The target was a type II toxin-antitoxin system toxin of the RelE/ParE family, from Cyclobacteriaceae.

Target sequence: MGKPEIIWDVKARNSLKKQIDHIKKDSLQAAEKIRDDIFDILDDLPANPLKFPSDKFKTDNDGNSRAFEKHGLRIAYLVSESYIKILRVRHVKQEPQQY

Starting antibody Fv, numbered sequentially along each chain: VH: QVQLVQSGAEVKKPGASVKVSCKASGYTSKLRNISWVRQAPGQGLEWMGVIYKSGSTEYAQKLQGRVTMTTDTSTSTAYMELRSLRSDDTAVYYCARRLVGGLDVWGQGTTVTVSS VL: DIQMTQSPSSLSASVGDRVTITCRASEDIYFSLSWYQQKPGKAPKLLIYADDILQTGVPSRFSGSGSGTDFTLTISSLQPEDFATYYCQQLLKYWTFGQGTKLEIK

The two are predicted to dock like this:
């Protein structure tokens, strides 16, 4: 009966924290808004896990590796039966890597 | 910033029902996932359930069948109704929002006393 | 249900002490642990989320550590306003709380 829960790859969690902490040095208000907007998207995700497109940077993607962009960050996630796992967070200006 | 303001204290008899409201106000009045948590006198926190932005609910197993959580998005208000009240339902009832990975905003609490 | 077990249930400490409180989950909770502080008559206040991320406005003397099933809240130099009850909570499934740890002045 329950929706799939959000879980985090450790690199993805640390990358998001690093991005938010960097923005916080210049503006606490901006950092909080960006954080809140990203988590708002994530809170809606379990109700429609395939809402965002397949991640073109995932090799051998079966359609379950998805990604969205917000505030210059790209967030990639994997859909499974029990969990949605956040795999990567990167700034969109960083050179994309296959994974 | 964001505040959750709950309805006032209630005194009920066993077998009655109580419905507690939780209104989002302040900087943004947008409701998010709202969890309900209660605390009996001198006791720890007990998670009761959550209503998601979608309208879906999850309830603590021991309360299944006795609790209903709803929202009214037009008024940014969440509701928790607990039926067939017993004296051990006497507690402070909190609503709390989850936006980050925890319950980051809490209401002030609503005391519900169930006595004969 | 995922059980959350806190230790100790209470402790006494003096201002300036380093205090640790532990929380154990009955299974892996995947970065879903939060810590709360509650003072008498008040709603709980979020201190730490996602195991070790400090909530905005919380003093840096508070820190979280651990992962998977074993977690620790540390207060590095106890202040008078830190005497309270502390709760851990998992937000993976059915969002259960630990039983609480009451931190009292010695």
């Amino acid at each position: 009966m329950g929706k799939p829960e959000i879980i985090w790859d450790v690199k993805a969690r640390n990358s998001l924290k690093k991005q938010i902490d960097h923005i916080k040095k210049d503006s606490l208000q901006a950092a909080e808004k960006i954080r809140d907007d990203i988590f708002d998207i994530l809170d809606d995700l379990p109700a429609n896990p395939l809402k965002f497109p397949s991640d073109k940077f995932k090799t051998d993607n079966d359609g379950n590796s998805r990604a969205f962009e917000k505030h210059g960050l790209r967030i990639a996630y994997l859909v499974s039966e029990s969990y949605i796992k956040i795999l990567r967070v990167r700034h969109v200006k960083q050179e994309p890597q296959q994974y | 910033q964001v505040q959750l303001v709950q309805s006032g204290a209630e005194v009920k008899k066993p077998g009655a029902s109580v419905k507690v409201s939780c209104k989002a106000s302040g900087y943004t009045s947008k409701l998010r996932n709202i969890s309900w948590v209660r605390q009996a006198p001198g006791q720890g926190l007990e998670w009761m359930g959550v209503i998601y932005k979608s309208g879906s609910t999850e309830y603590a197993q021991k309360l299944q069948g006795r609790v209903t959580m709803t929202t009214d998005t037009s008024t940014s208000t969440a509701y928790m109704e607990l039926r067939s009240l017993r004296s051990d339902d006497t507690a402070v009832y909190y609503c709390a929002r989850r936006l980050v990975g925890g319950l980051d905003v809490w209401g002030q609490g609503t005391t519900v006393t169930v006595s004969s | 249900d995922i059980q959350m077990t806190q230790s100790p249930s209470s402790l006494s400490a003096s201002v300036g002490d380093r205090v640790t409180i532990t929380c154990r989950a009955s299974e892996d909770i995947y970065f879903s642990l939060s810590w709360y502080q509650q003072k008498p008559g008040k709603a709980p206040k979020l201190l730490i989320y996602a195991d070790d991320i400090l909530q905005t406005g919380v003093p840096s003397r508070f820190s979280g550590s651990g992962s998977g099933t074993d977690f620790t809240l540390t207060i590095s130099s106890l202040q008078p306003e830190d005497f309270a009850t502390y709760y851990c909570q998992q937000l993976l499934k059915y969002w259960t709380f630990g039983q609480g740890t009451k931190l009292e002045i010695k």

All structures and effects on binding were a model's predictions, not experimental measurements.

## Mutant 1

Light p.Phe31Ala truncated a CDR-L1 side chain that had rested against target Trp8, Val10 and Arg13. Following this substitution, the complex showed impaired predicted binding. No reliable binding mode emerged, but a methyl group probably could not cover the surface that the ring had occupied.

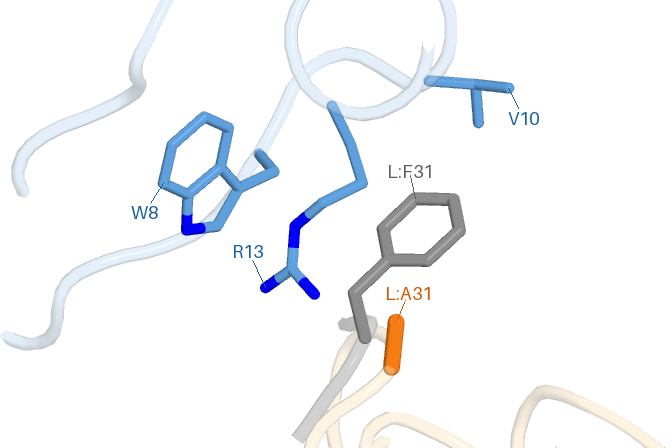
Light p.Phe31Ala is shown with the old side chain in gray, the new one in orange, and target Trp8, Val10 and Arg13 in blue. Here and below, any dashes link polar atoms that lie close in one sampled model; the description keeps to bonds found in a majority of the models.

## Mutant 2

In light p.Tyr30Glu/p.Tyr49Phe, Tyr30 of CDR-L1 had packed against target Ile7, and framework Tyr49 had grazed target Arg35. Built from the running best, still the starting design, this mutant was predicted to be a much weaker binder. Its placement was uncertain. A carboxylate beside nonpolar Ile7 or the missing hydroxyl near Arg35 could each have been responsible.

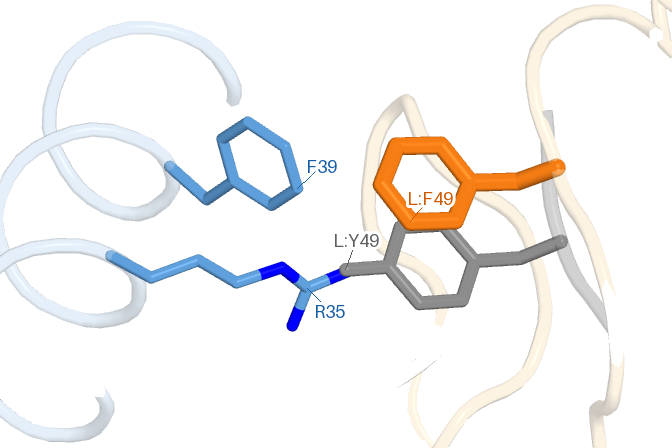
Light p.Tyr49Phe is shown with target Arg35 and Phe39.

## Mutant 3

Light p.Phe31Trp enlarged the ring that lay against target Trp8, Val10 and Arg13. Predicted binding placed it below the running best. The model could not settle on an arrangement for the complex. With alanine also disfavored, this site seemed to need a particular shape, which the bulkier indole may not have matched.

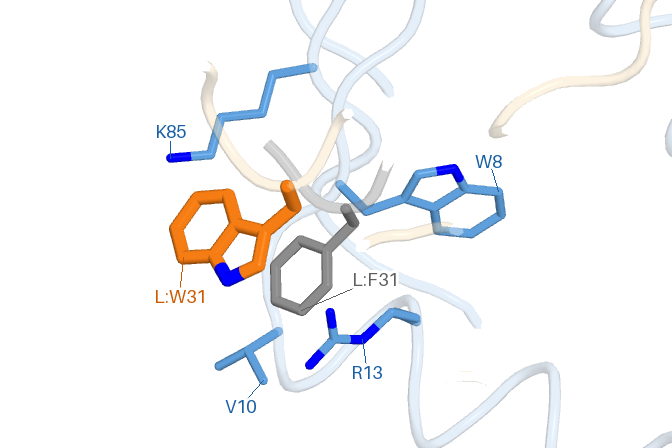
Light p.Phe31Trp is shown with target Trp8, Val10, Arg13 and Lys85.

## Mutant 4

Heavy p.Ser54Arg was combined with light p.Phe31Leu/p.Leu91Phe. Heavy Ser54 in CDR-H2 had brushed target Lys3 and Ala47, light Phe31 had covered target Trp8, Val10 and Arg13, and light Leu91 in CDR-L3 had lacked a steady partner. Following these substitutions, modelled binding was impaired. No dependable structure resulted. Repulsion between the arginine and Lys3 and loss of the Phe31 ring were plausible causes, but could not be separated.

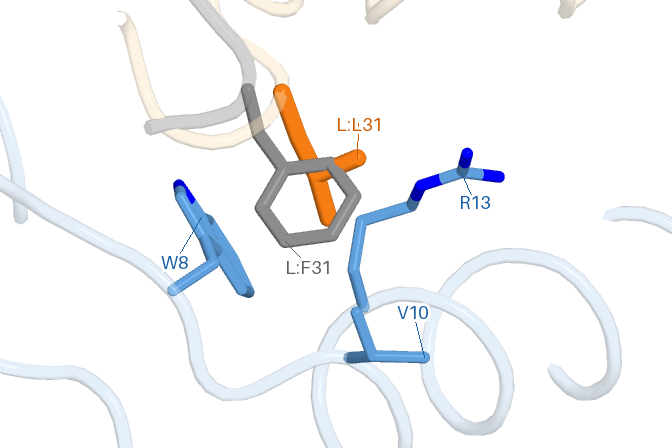
Light p.Phe31Leu is shown with target Trp8, Val10 and Arg13.

## Mutant 5

Heavy p.Glu58His and light p.Ala50Asn altered residues in CDR-H2 and CDR-L2 that had only skimmed target Lys3 and Arg13, respectively. Made from the running best, the mutant was computed to be the weaker binder. Its position on the target was unresolved, and the faint original contacts did not explain the loss.

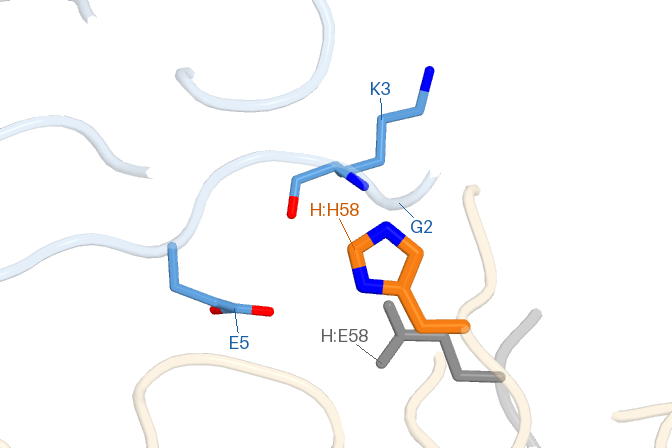
Heavy p.Glu58His is shown with target Gly2, Lys3 and Glu5.

## Mutant 6

Light p.Ser32Asn lengthened a CDR-L1 residue that had made no consistent contact. The prediction placed it above the running best, which it replaced. Asn32 formed a hydrogen bond to the backbone of target Ile6, in a strand. The amide probably reached a main-chain group that lay too far away for serine.

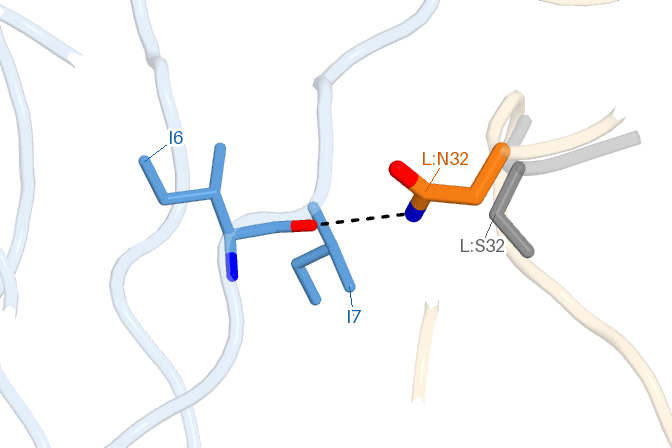
Light p.Ser32Asn is shown with target Ile6 and Ile7.

## Mutant 7

Light p.Leu54Met/p.Thr56Arg/p.Leu92Ala affected CDR-L2 and CDR-L3. Leu54 had grazed target Lys24, Thr56 had packed against target Leu28 and Glu32 while hydrogen-bonding to Arg35, and Leu92 had leaned on target Glu5 and Tyr83. Following these substitutions, the complex showed severely impaired predicted binding. No trustworthy geometry was obtained. Arg56 may have exchanged a hydrogen bond for repulsion from Arg35, although lost packing at light position 92 could also have mattered.

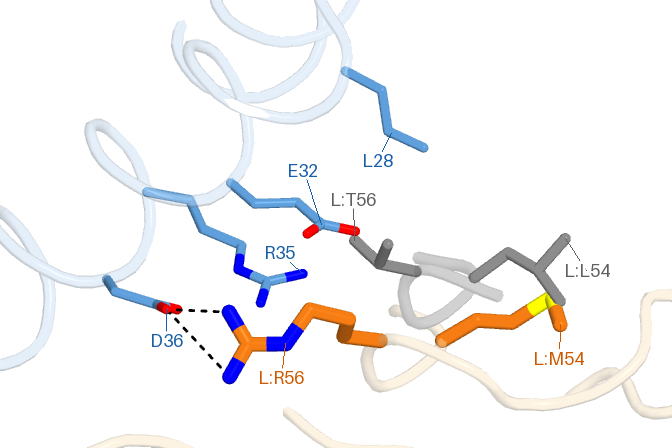
Light p.Leu54Met/p.Thr56Arg is shown with target Leu28, Glu32, Arg35 and Asp36.

## Mutant 8

Heavy p.Glu58Tyr removed a negative charge that had sat close to target Glu5. This mutant was predicted to be neither appreciably stronger nor weaker than the running best, and was set aside. Tyr58 packed against target Gly2 and Lys3, and a like-charge approach between heavy Asp104 and target Asp36 disappeared. However, light Gln55 lost its hydrogen bond to target Arg35, so gains and losses may have cancelled.

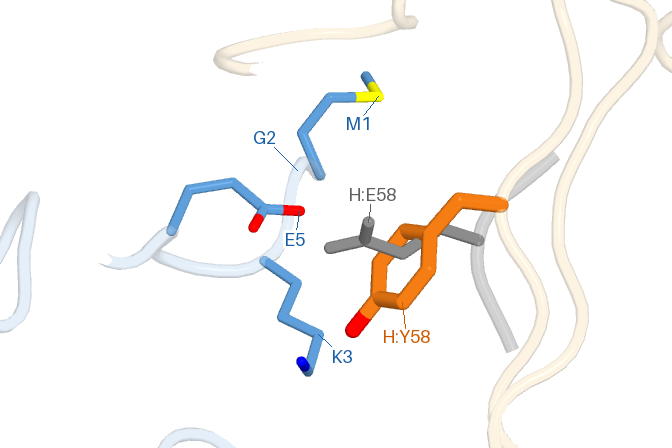
Heavy p.Glu58Tyr is shown with target Met1, Gly2, Lys3 and Glu5.

## Mutant 9

Heavy p.Arg32Tyr/p.Asn33Asp changed adjacent CDR-H1 residues. Arg32 had formed a salt bridge with target Asp40, and Asn33 had packed against target Asp43 and hydrogen-bonded to its backbone. Computed binding placed the mutant far below the running best. It could not be positioned with confidence. Together, the substitutions removed a positive charge and added a negative one opposite an aspartate-rich helix, probably turning attraction into repulsion.

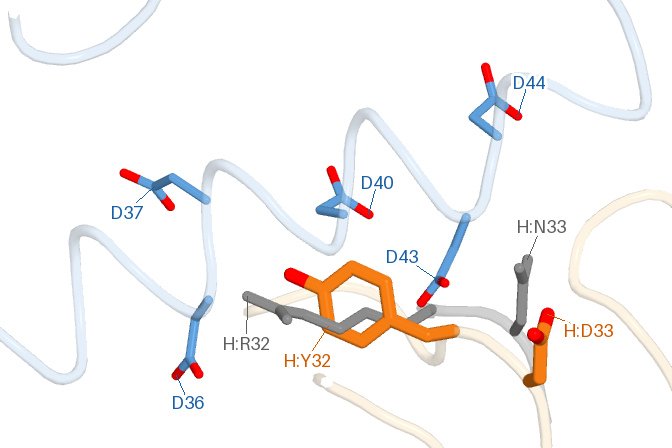
Heavy p.Arg32Tyr/p.Asn33Asp is shown with target Asp36, Asp37, Asp40, Asp43 and Asp44.

## Mutant 10

Light p.Asp51Val neutralized a CDR-L2 residue with no regular target partner. Following the substitution, predicted binding was essentially unchanged, and the running best stood. Val51 likewise made no steady contact, which probably explained the tolerance. Elsewhere, heavy Arg32, Lys53 and Leu99 gained contacts with target Asp37, Asp44 and Phe39, respectively, while light Thr56 lost its hydrogen bond to target Arg35.

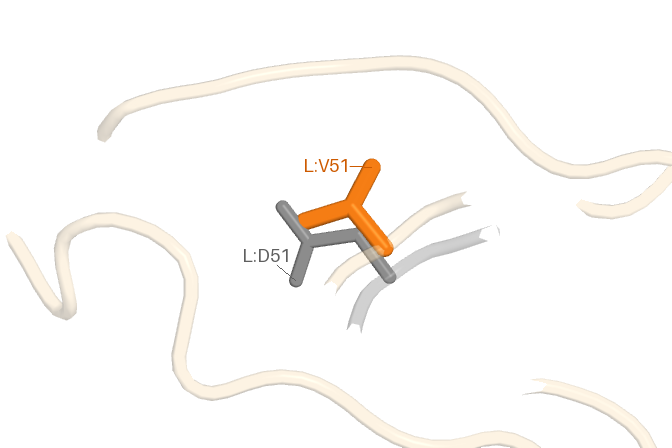
Light p.Asp51Val is shown, with no target residue near enough to draw.

## Mutant 11

Heavy p.Ser54Asp/p.Glu58Tyr/p.Leu99Arg spanned CDR-H2 and CDR-H3. Ser54 had brushed target Asp44 and Ala47, Glu58 had lain near the like charge of target Glu5, and Leu99 had only lightly touched target Asp36, Phe39 and Asp43. Built from the running best, the mutant was predicted to be the stronger binder, and all three substitutions were carried forward.

Asp54 formed a salt bridge with target Lys3, and Tyr58 covered target Met1 and Gly2. Arg99 paired with target Asp40 and Asp43, packed against Phe39 and hydrogen-bonded to the Asp36 backbone. Heavy Arg98 switched from target Asp43 to Glu5, while heavy Arg32 and Lys53 gained salt bridges to target Asp44. Since Tyr58 alone had made little difference, better charge matching was the likely reason, though neither new charge was tested singly.

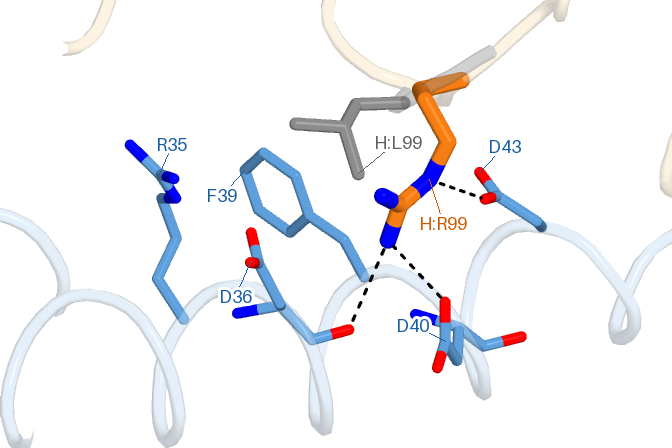
Heavy p.Leu99Arg is shown with target Arg35, Asp36, Phe39, Asp40 and Asp43.

## Mutant 12

In light p.Asp51Val/p.Ile53Phe, both in CDR-L2, Asp51 had lacked a steady contact and Ile53 had rested on target Arg13 and Lys17. Modelled binding placed the mutant above the running best, and it took over that role. Phe53 packed against target Leu16, Lys17, Ile20, Arg35 and Phe39, whereas Val51 merely grazed target Arg13. Heavy Tyr52 gained a hydrogen bond to the target Lys3 backbone, although heavy Arg99 lost its contacts with target Asp36 and Phe39.

Val51 alone had been neutral in an earlier background, which pointed to the phenylalanine. Its ring probably filled a largely nonpolar site between target helices better than isoleucine had.

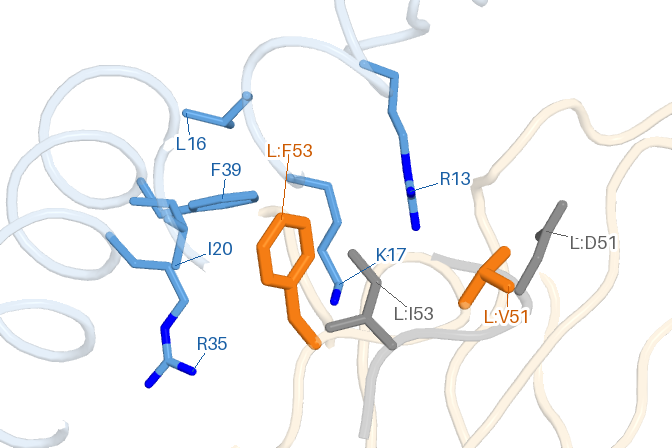
Light p.Asp51Val/p.Ile53Phe is shown with target Arg13, Leu16, Lys17, Ile20, Arg35 and Phe39.

## Mutant 13

Heavy p.Lys53Arg kept the positive charge of a CDR-H2 residue that by then only just reached target Asp44. Following the substitution, the complex showed about the same predicted binding, and lysine was retained. Arg53 formed a salt bridge with Asp44, but exchanging one cation for another at this acidic surface apparently added little.

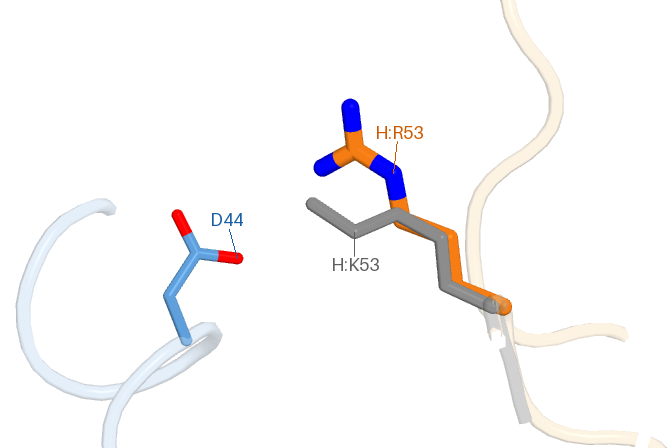
Heavy p.Lys53Arg is shown with target Asp44.

## Mutant 14

Light p.Phe31Leu, now on its own, replaced the ring lying against target Val10 and Arg13. Derived from the running best, it was computed to be the weaker binder. Leu31 touched the same residues, and light Phe53 gained contact with target Arg13, so the pattern of contacts did not explain the decline. Together with the alanine and tryptophan results, it suggested that the size and flat face of a phenyl ring suited this site.

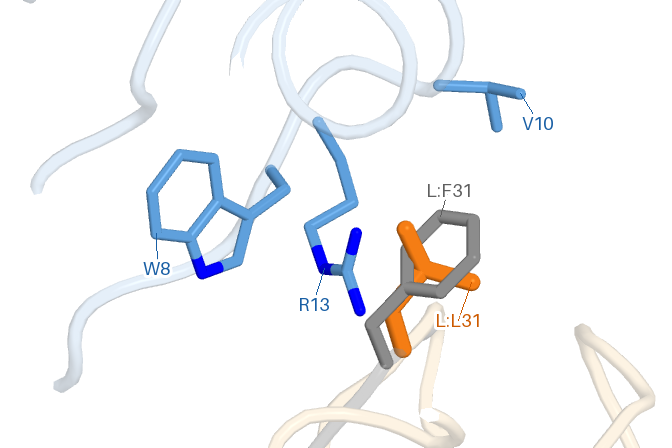
Light p.Phe31Leu is shown with target Trp8, Val10 and Arg13.

## Mutant 15

Heavy p.Lys30Thr was paired with light p.Leu91Ser. The lysine, in CDR-H1, had no lasting target contact, and the leucine had skimmed target Glu5. The prediction placed this mutant roughly level with the running best, and it was not adopted. Thr30 also lacked a partner and Ser91 still skimmed Glu5, suggesting that both positions were peripheral.

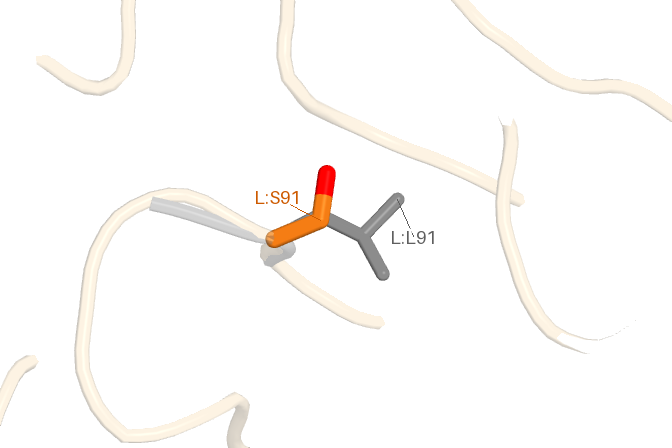
Light p.Leu91Ser is shown, with no target residue within drawing range.

## Mutant 16

Light p.Lys93Gly removed a CDR-L3 side chain that had not consistently met the target. Following this substitution, modelled binding was about unchanged, and the running best was kept. Gly93 brushed target Glu5, packing against Glu5 passed from light Trp95 to light Leu92, and light Phe31 regained target Trp8. These small rearrangements probably balanced out.

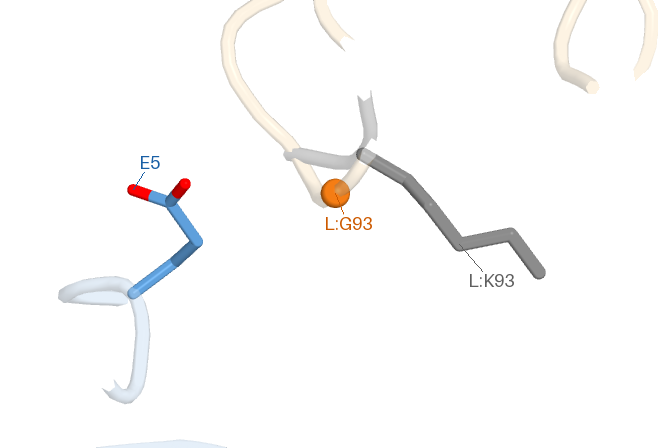
Light p.Lys93Gly is shown with target Glu5.

## What the predictions favored

The best design overall was mutant 12, carrying heavy p.Ser54Asp/p.Glu58Tyr/p.Leu99Arg and light p.Ser32Asn/p.Asp51Val/p.Ile53Phe. It was predicted to bind far better than the starting design, with a confidently modelled interface.

Final sequence: VH: QVQLVQSGAEVKKPGASVKVSCKASGYTSKLRNISWVRQAPGQGLEWMGVIYKDGSTYYAQKLQGRVTMTTDTSTSTAYMELRSLRSDDTAVYYCARRRVGGLDVWGQGTTVTVSS VL: DIQMTQSPSSLSASVGDRVTITCRASEDIYFNLSWYQQKPGKAPKLLIYAVDFLQTGVPSRFSGSGSGTDFTLTISSLQPEDFATYYCQQLLKYWTFGQGTKLEIK

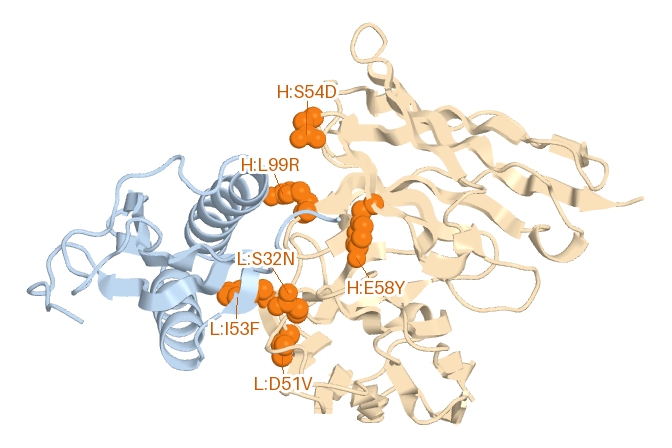
The whole final complex is shown with the target in pale blue, the binder in pale orange, and side chains that differ from the start as orange spheres.

In the heavy chain, the predictions favored complementary charges: Arg99 against target Asp40 and Asp43, Arg98 against target Glu5, and Asp54 against target Lys3. Heavy Tyr52 and Tyr58 covered the target's N-terminal loop, while heavy Val100 supplied nonpolar packing against target Ile6, Phe39 and Leu42.

In the light chain, they favored well-fitted rings and polar groups with sufficient reach. Phe53 sat among target Leu16, Ile20 and Phe39, Phe31 lay on target Val10 and Arg13, and Tyr30 met target Ile7. Light Asn32 hydrogen-bonded to the target Ile6 backbone, the hydroxyl-bearing light Tyr49 and Thr56 engaged target Arg35, and light Asp52 paired with target Arg13.

The clearest thing to avoid was replacing light Phe31, whether with a smaller side chain or a larger one. Combined mutants also argued, less directly, against negative charge facing the target's acidic helix or Ile7, and against positive charge beside target Lys3 or Arg35. Changes at residues with little target contact offered no predicted gain unless the mutant made a useful new interaction.